The surface this binder covers is mostly helical: a hydrophobic patch of tryptophan, methionine, leucine and phenylalanine side chains, with polar and charged residues around it. It belongs to our target, a DNA-binding ferritin-like protein from Hahella.

Here is the target sequence: MNQHAKKLDLTATSPDMGIKESKADSVADKLARVLADTYSLYLYTQYAHWNVRGMSFFALHELFEKQYKELAETIDDIAERMRAIGYKAPGTLSRMAEFSTISPKEERTATALIKELIFAHEGTVASCRKCIVAAQKAEDFATEDLMINRLSSHEQAVWMLGSLLEE

And here is the starting design, an 80-residue minibinder: SRHLTREERAREKLHRDYTELFLKLLQYAEDQAASGAFTDAELREYMRMLERMKRHAERHGMPLPRDVRERLARFLRKYR

Here is the predicted structure of the unmutated complex.
């Protein structure tokens, strides 16, 4: 009996995408962590959108909405990549909490929300970078490409968030 | 456009998205100022925010388009 039961379920059939099978579990684990971090970041960005108040309300309300909508689209891309390599994506709040590596704090001031979002993006980038390494070892070039695109998107989001902080 | 690297395409997208956000915020500020909806403190804070956003783009080598910068300058002259 394996007491370290896999956290992820296989699809009914395993596609042959030319990935090194001995390393596919590692890629799927890292994708699941990115998926969960992205979902946590999506929820926190949406939380910030709902709760921001103050002098910069309109600016932040607009920026946060644009950002959480982009994150929602990205969630689908990551989940679909997991299925493409033979794994079911996790899909409940408890499973997202199990895989997530970030834990943003509930803040209410505009400055605190922006800083916490930046911190959460940086944590998600760390997960993306670990996924890139796993994908490279597996010769999973499509996952590597997806994750590199995610790095760029997170960097842009942090750049835009920073534009609304004080000099 | 076909000769742009991934990084160059990402920068162009960022510049476009930022300019769009800036224009929405400038329009909002213009509308609120013209209608008298802003207090003096709110107006000053918004003007400072718009100037910070302009400088942020400049520091990163992505200045706002000239017509956008001129529109900001007109707004600032009118309400300062």
């Amino acid at each position: 009996m394996n007491q370290h039961a896999k956290k992820l379920d296989l699809t009914a059939t395993s596609p042959d995408m030319g990935i090194k099978e001995s390393k596919a579990d590692s890629v799927a684990d890292k994708l699941a962590r990115v998926l969960a971090d992205t979902y946590s970041l999506y929820l926190y960005t949406q939380y910030a959108h709902w709760n921001v108040r103050g002098m910069s309300f309109f600016a932040l309300h607009e920026l946060f909405e644009k950002q959480y909508k982009e994150l929602a689209e990205t969630i689908d891309d990551i989940a679909e990549r997991m299925r493409a390599i033979g794994y079911k994506a996790p899909g409940t709040l408890s499973r997202m909490a199990e895989f997530s590596t970030i834990s943003p704090k509930e803040e209410r001031t505009a400055t605190a929300l922006i800083k916490e979002l930046i911190f959460a993006h940086e944590g998600t980038v760390a997960s993306c970078r670990k996924c890139i390494v796993a994908a490279q070892k597996a010769e999973d070039f499509a996952t590597e490409d997806l994750m590199i695109n995610r790095l760029s998107s997170h960097e842009q989001a942090v750049w835009m968030l920073g534009s609304l902080l004080e000099e | 456009s076909r000769h742009l690297t991934r990084e160059e395409r990402a920068r162009e997208k960022l510049h476009r998205d930022y300019t769009e956000l800036f224009l929405k915020l400038l329009q909002y500020a213009e509308d609120q100022a013209a209608s008298g909806a802003f207090t003096d403190a709110e107006l000053r804070e918004y003007m400072r925010m718009l100037e910070r956003m302009k400088r942020h783009a400049e520091r990163h080598g992505m200045p706002l388009p000239r017509d956008v910068r001129e529109r900001l300058a007109r707004f600032l002259r009118k309400y300062r």

None of these binders has been made or assayed, so every structure and binding effect is a prediction.

The binder's first helix runs from the target's D145, past Q156, W159 and M160, to A59 and F58. Its second helix runs back from the target's M55, past L164, to W159. We compare each variant with the baseline, the best design so far, beginning with the starting design.

## Variant 1: positions 10 and 13

We change A to V at position 10 and K to F at position 13, both in the first helix. The pair is predicted to be strongly deleterious. The backbone of the binder's A10 hydrogen bonds to the target's Q156, whereas valine only rests against that residue. Position 13 trades a faint contact with the target's E70 for one with Q156. The lost bond may matter, but we cannot separate the substitutions.

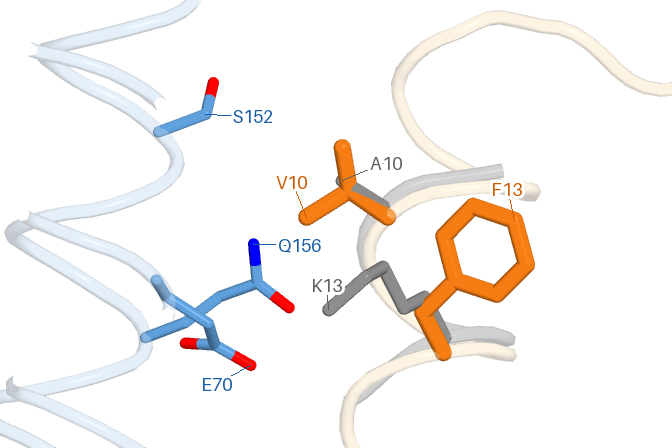
A to V at position 10 and K to F at position 13, with old side chains gray, new ones orange, and the target's E70, S152 and Q156 blue. Only one of the repeated predictions is pictured each time, with dashes for its possible hydrogen bonds; only those that persist from model to model count as bonds in the text.

## Variant 2: positions 18 and 60

Next come Y to F at position 18, in the first helix, and H to A at position 60, in the second. Together they are predicted to be beneficial, and both enter the baseline. Phenylalanine keeps tyrosine's contacts with the target's W159, M160 and S163. Alanine still touches W159 but gives up histidine's hydrogen bond, while the binder's H56 gains bonds to W159 and the backbone of S163. Perhaps smaller, less polar neighbors let H56 settle better.

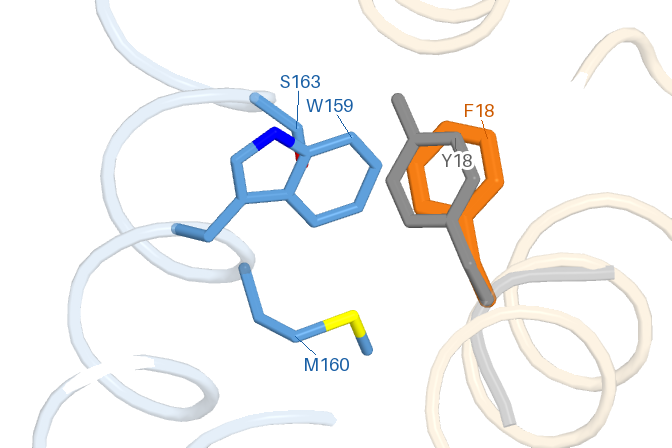
Y to F at position 18, beside the target's W159, M160 and S163.

## Variant 3: position 17

D to M at position 17, in the first helix, is predicted to be deleterious. Aspartate only grazes the target's K66 and M160, and methionine does no more with Q156 and M160. Meanwhile the binder's L21 loses the target's L63, so the longer side chain may disturb nearby packing.

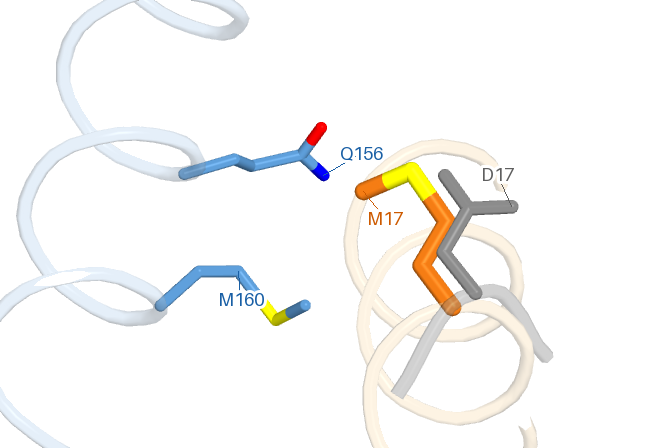
D to M at position 17, near the target's Q156 and M160.

## Variant 4: positions 25 and 45

Now take L to F at position 25, in the first helix, with E to K at position 45, in the second. The predicted effect is deleterious. Leucine lies against the target's F58 and A59; the ring leaves F58 and spreads over S56, A59, L60 and L164. Lysine loses glutamate's contact with the target's M55, and the binder's H56 loses its bond to the target's S163. Either substitution could be responsible.

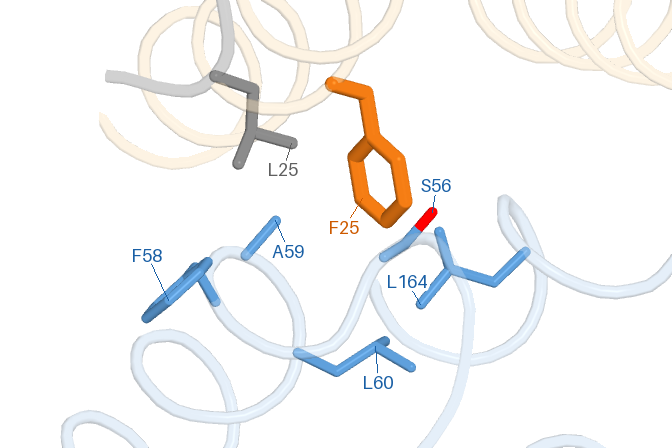
L to F at position 25, among the target's S56, F58, A59, L60 and L164.

## Variant 5: positions 14 and 18

In the first helix, L to F at position 14 with F to Y at position 18 is predicted to be strongly deleterious. Both positions keep their partners, including the target's W159 and M160, though the binder's H56 again loses its bond to the target's S163. Crowding is plausible, but the contacts hardly explain so large an effect.

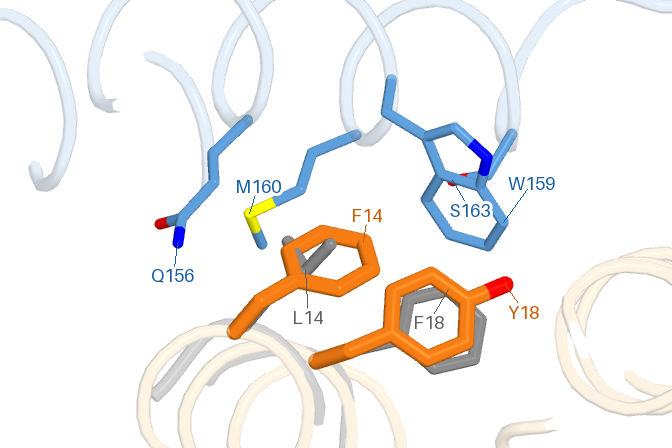
L to F at position 14 and F to Y at position 18, against the target's Q156, W159, M160 and S163.

## Variant 6: positions 21 and 46

Here we pair L to N at position 21, in the first helix, with Y to R at position 46, in the second. This is predicted to be highly deleterious. Leucine spans the target's L63 and M160, while asparagine reaches only M160. Position 46 stays marginal, near the target's M55, and several other contacts shift. A polar amide probably suits this greasy spot poorly, although the arginine may contribute.

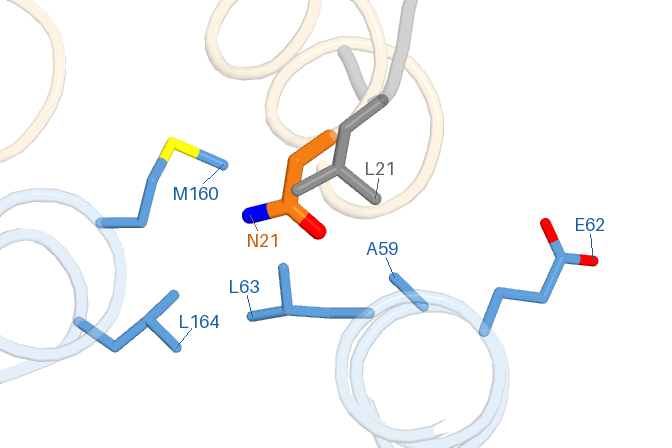
L to N at position 21, facing the target's A59, L63, M160 and L164.

## Variant 7: positions 10 and 21

For A to I at position 10 plus L to V at position 21, the prediction is strongly deleterious. Isoleucine touches the target's Q156 without alanine's backbone hydrogen bond. The valine loses the target's L63 and scarcely reaches M160. One side chain may be too bulky, the other too short, or both.

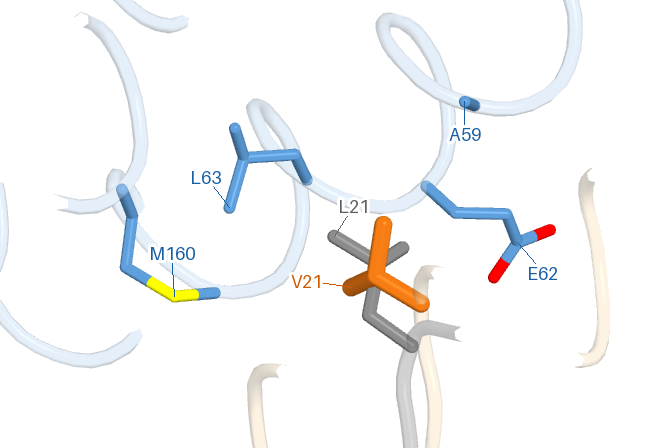
L to V at position 21, with the target's A59, E62, L63 and M160.

## Variant 8: positions 18 and 24

Combining F to Y at position 18 with K to S at position 24, further along the first helix, is predicted to be deleterious. Tyrosine keeps the same partners, but short, uncharged serine cannot make lysine's salt bridge to the target's E62. As in the other designs with tyrosine here, the binder's H56 lacks its bond to the target's S163. Either loss might carry the cost.

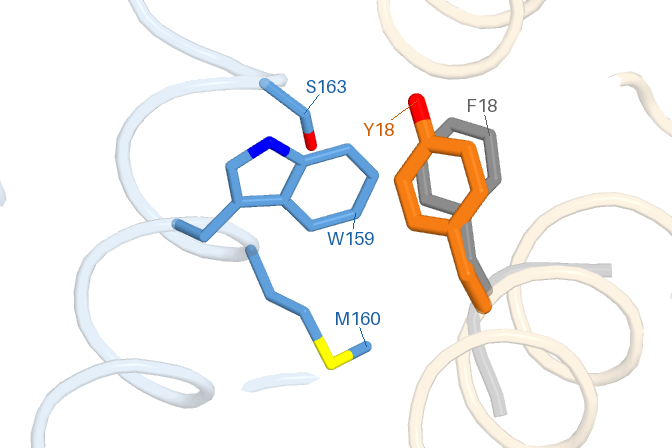
F to Y at position 18, next to the target's W159, M160 and S163.

## Variant 9: position 60

On its own, A to L at position 60 is predicted to be strongly deleterious. Both side chains touch the target's W159, but with leucine the binder's H56 loses both hydrogen bonds it gained in variant 2. The likely lesson is that bulk here, even hydrophobic bulk, interferes with a neighbor's bonding.

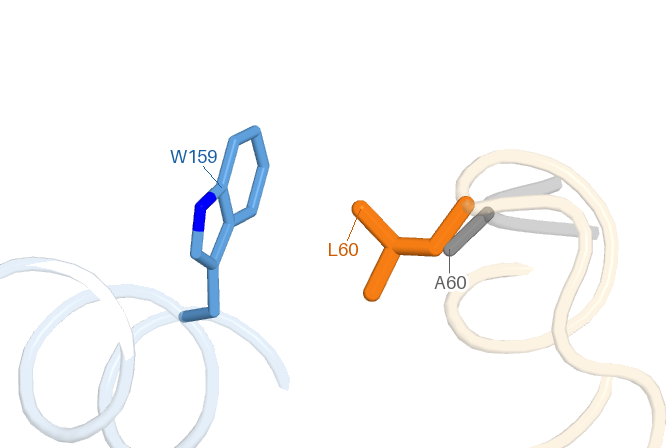
A to L at position 60, beside the target's W159.

## Variant 10: position 25

We now change L to I at position 25. It is predicted to be beneficial, and isoleucine joins F18 and A60 in the baseline. The side chain keeps the target's A59 and lets go of F58, while the binder's Y46 gains a hydrogen bond to the backbone of the target's M55. Branching closer to the backbone may seat this end of the binder better. That apparently outweighs two new like-charge approaches, of the binder's D17 and E45 to the target's E70 and E166 respectively.

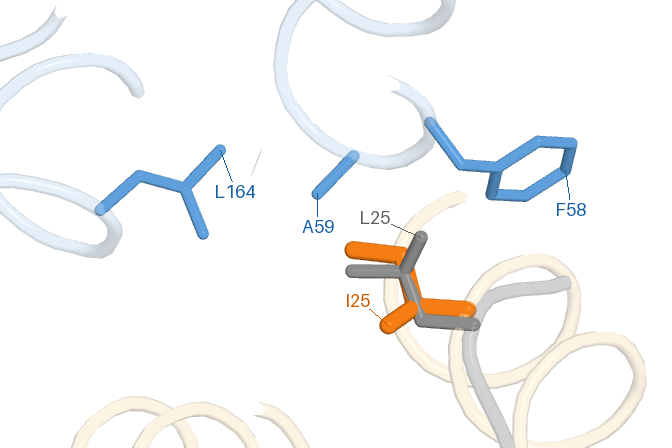
L to I at position 25, near the target's F58, A59 and L164.

## Variant 11: position 25

I to V at position 25 is predicted to be neutral, so isoleucine stays. Valine also sits on the target's A59, although the binder's M53 loses touch with the target's S163. Both side chains branch at the beta carbon, which suggests that shape matters more than isoleucine's extra carbon.

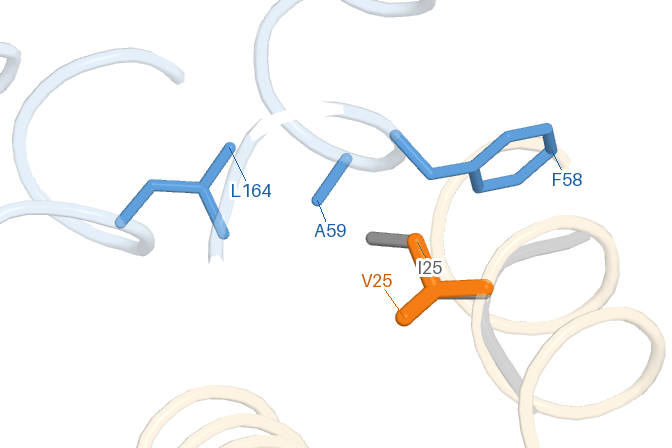
I to V at position 25, with the target's F58, A59 and L164.

## Variant 12: positions 14 and 46

Consider L to N at position 14 together with Y to I at position 46. The combination is predicted to be deleterious. Asparagine hydrogen bonds to the target's Q156 but abandons leucine's contacts with W159 and M160. Isoleucine makes no lasting contact, where tyrosine bonds to the backbone of the target's M55 and F58. Both losses could plausibly hurt.

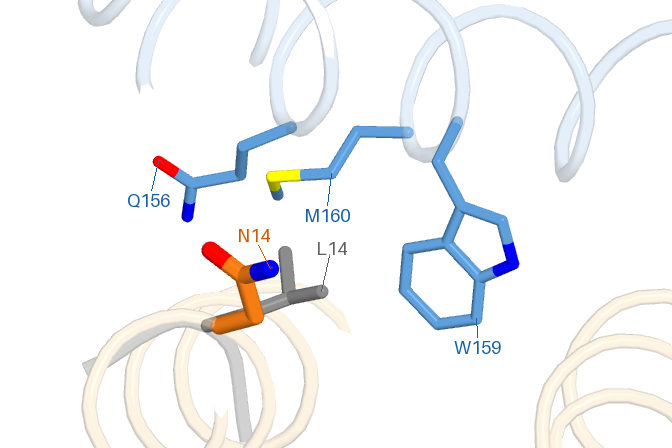
L to N at position 14, facing the target's Q156, W159 and M160.

## Variant 13: position 42

In the second helix, E to H at position 42 is predicted to be neutral, and the baseline is unchanged. Either side chain leans on the target's M55, so this contact seems not to need a negative charge.

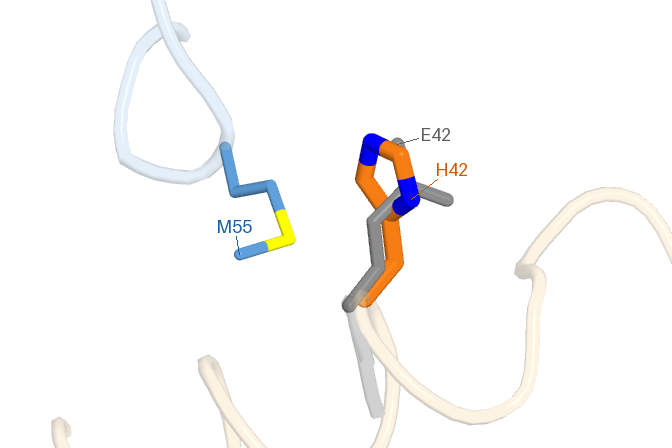
E to H at position 42, beside the target's M55.

## Variant 14: position 24

With K to L at position 24, the predicted effect is neutral, and lysine remains. The salt bridge to the target's E62 disappears, and leucine merely brushes F58 and E62. The bridge seems dispensable, perhaps because water competes for these charges. That points toward the tyrosine in variant 8, without proving it responsible.

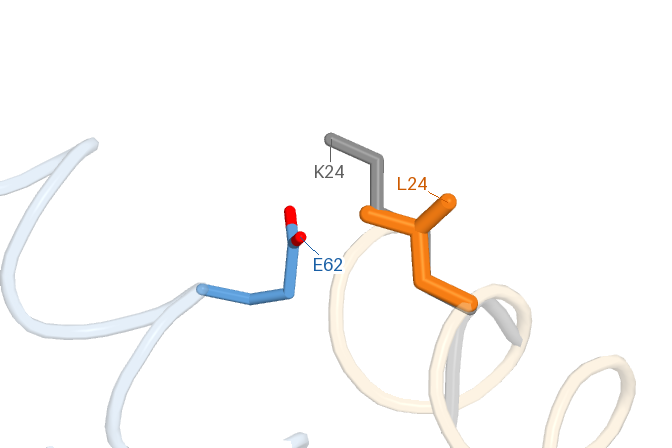
K to L at position 24, near the target's E62.

## Variant 15: positions 28 and 41

Y to S at position 28, in the first helix, comes with A to V at position 41, in the second. They are predicted to be deleterious. Serine still touches the target's F58, though it has less surface to offer than a ring, and valine loses alanine's slight contact with the target's M55. The binder's Y46 also loses both its bonds to the target backbone, suggesting that one or both substitutions unsettle this end.

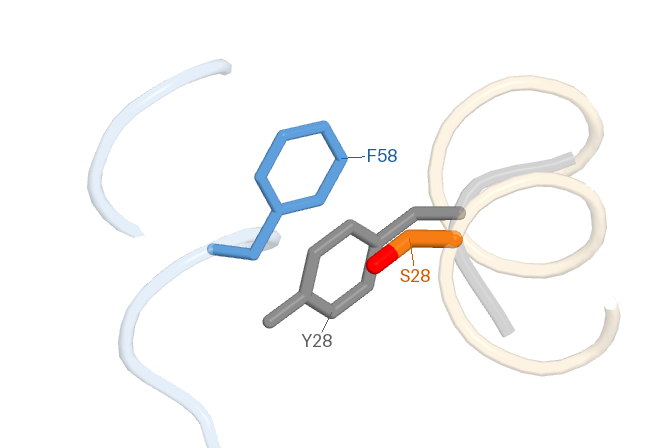
Y to S at position 28, against the target's F58.

## Variant 16: position 25

By itself, I to F at position 25 is predicted to be strongly deleterious. The ring reaches beyond the target's A59 to S56, L60 and L164, as in variant 4, and the binder's Y28 comes off the target's F58. Touching more residues need not mean fitting better: the ring probably forces its neighbors to shift.

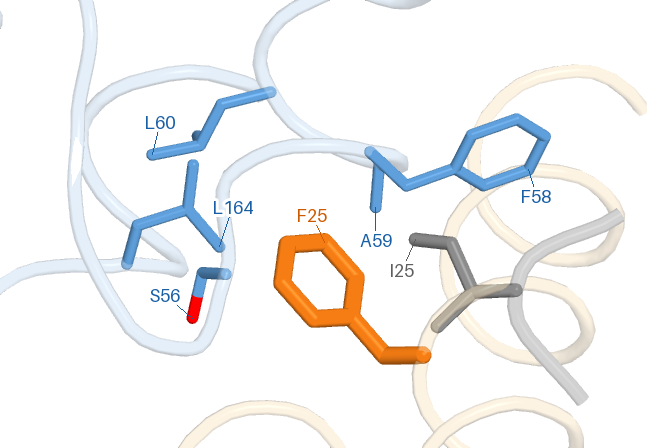
I to F at position 25, among the target's S56, F58, A59, L60 and L164.

## Variant 17: position 14

Changing L to Y at position 14 is predicted to be deleterious. Tyrosine hydrogen bonds to the backbone of the target's S152 and Q156 but leaves W159 and M160. The binder's A10 loses its bond to Q156, and its F18 loses M160. New polar contacts apparently cannot repay the lost hydrophobic packing.

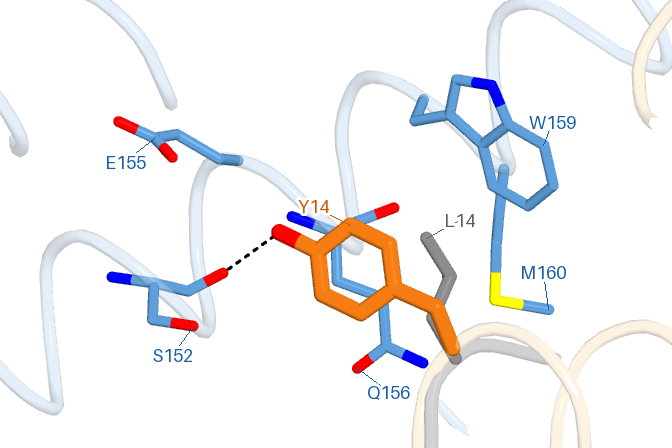
L to Y at position 14, with the target's S152, Q156, W159 and M160.

## Variant 18: position 21

L to F at position 21 is predicted to be neutral, so we keep leucine. The ring holds the target's L63 and M160 and adds A59 and L164. There seems to be room for a larger hydrophobic group, but no clear reward for it.

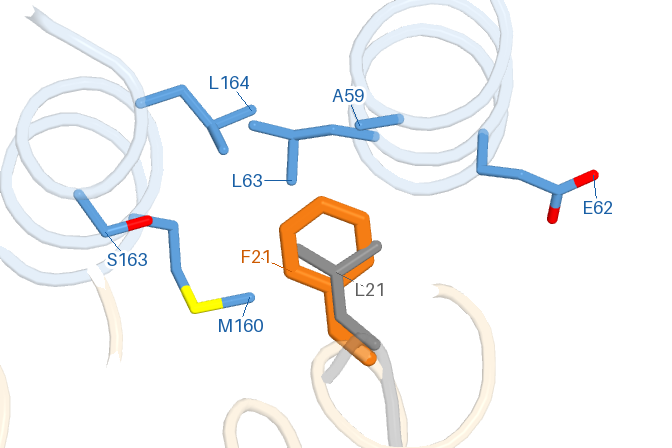
L to F at position 21, facing the target's A59, L63, M160 and L164.

## What this target wants

The best design overall is variant 10, which is predicted to be far better than the start. It carries Y to F at position 18, L to I at position 25 and H to A at position 60.

Here is its sequence: SRHLTREERAREKLHRDFTELFLKILQYAEDQAASGAFTDAELREYMRMLERMKRHAERAGMPLPRDVRERLARFLRKYR

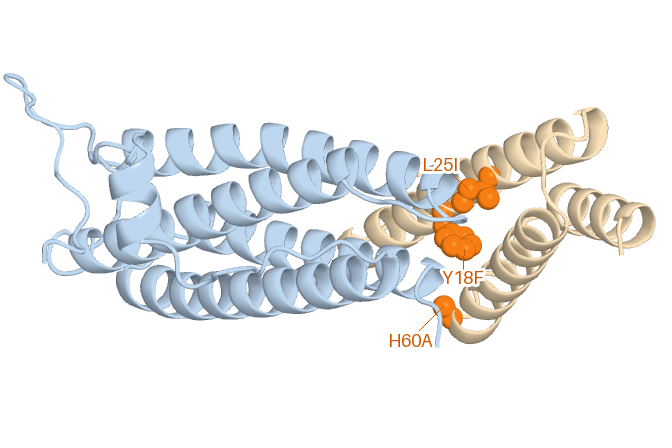
The whole final complex, with the target pale blue, the binder pale orange, and side chains that differ from the start as orange spheres.

The predictions favor a hydrophobic stripe along the binder's first helix. That means leucine at position 14 and, judging from paired substitutions, phenylalanine at 18, both over the target's W159 and M160. Position 21 takes leucine or phenylalanine, long enough to reach the target's L63, and position 25 prefers beta-branched isoleucine or valine against the target's A59.

Around that stripe, the favored designs keep several hydrogen bonds. Alanine at binder position 10 bonds through its backbone to the target's Q156. Alanine at 60 appears to leave the binder's H56 room to bond to the target's W159. Tyrosine at 46 holds the target backbone at M55 and F58, with the binder's Y28 resting on that same F58. Positions 24 and 42 look more forgiving.

The predictions argue against phenylalanine at 25, leucine at 60, tyrosine at 14 and methionine at 17. Less certainly, since the evidence comes from pairs, they also disfavor branched residues at 10 and short or polar ones at 21. On this surface, they favor side chains that fit their site and leave their neighbors' contacts intact.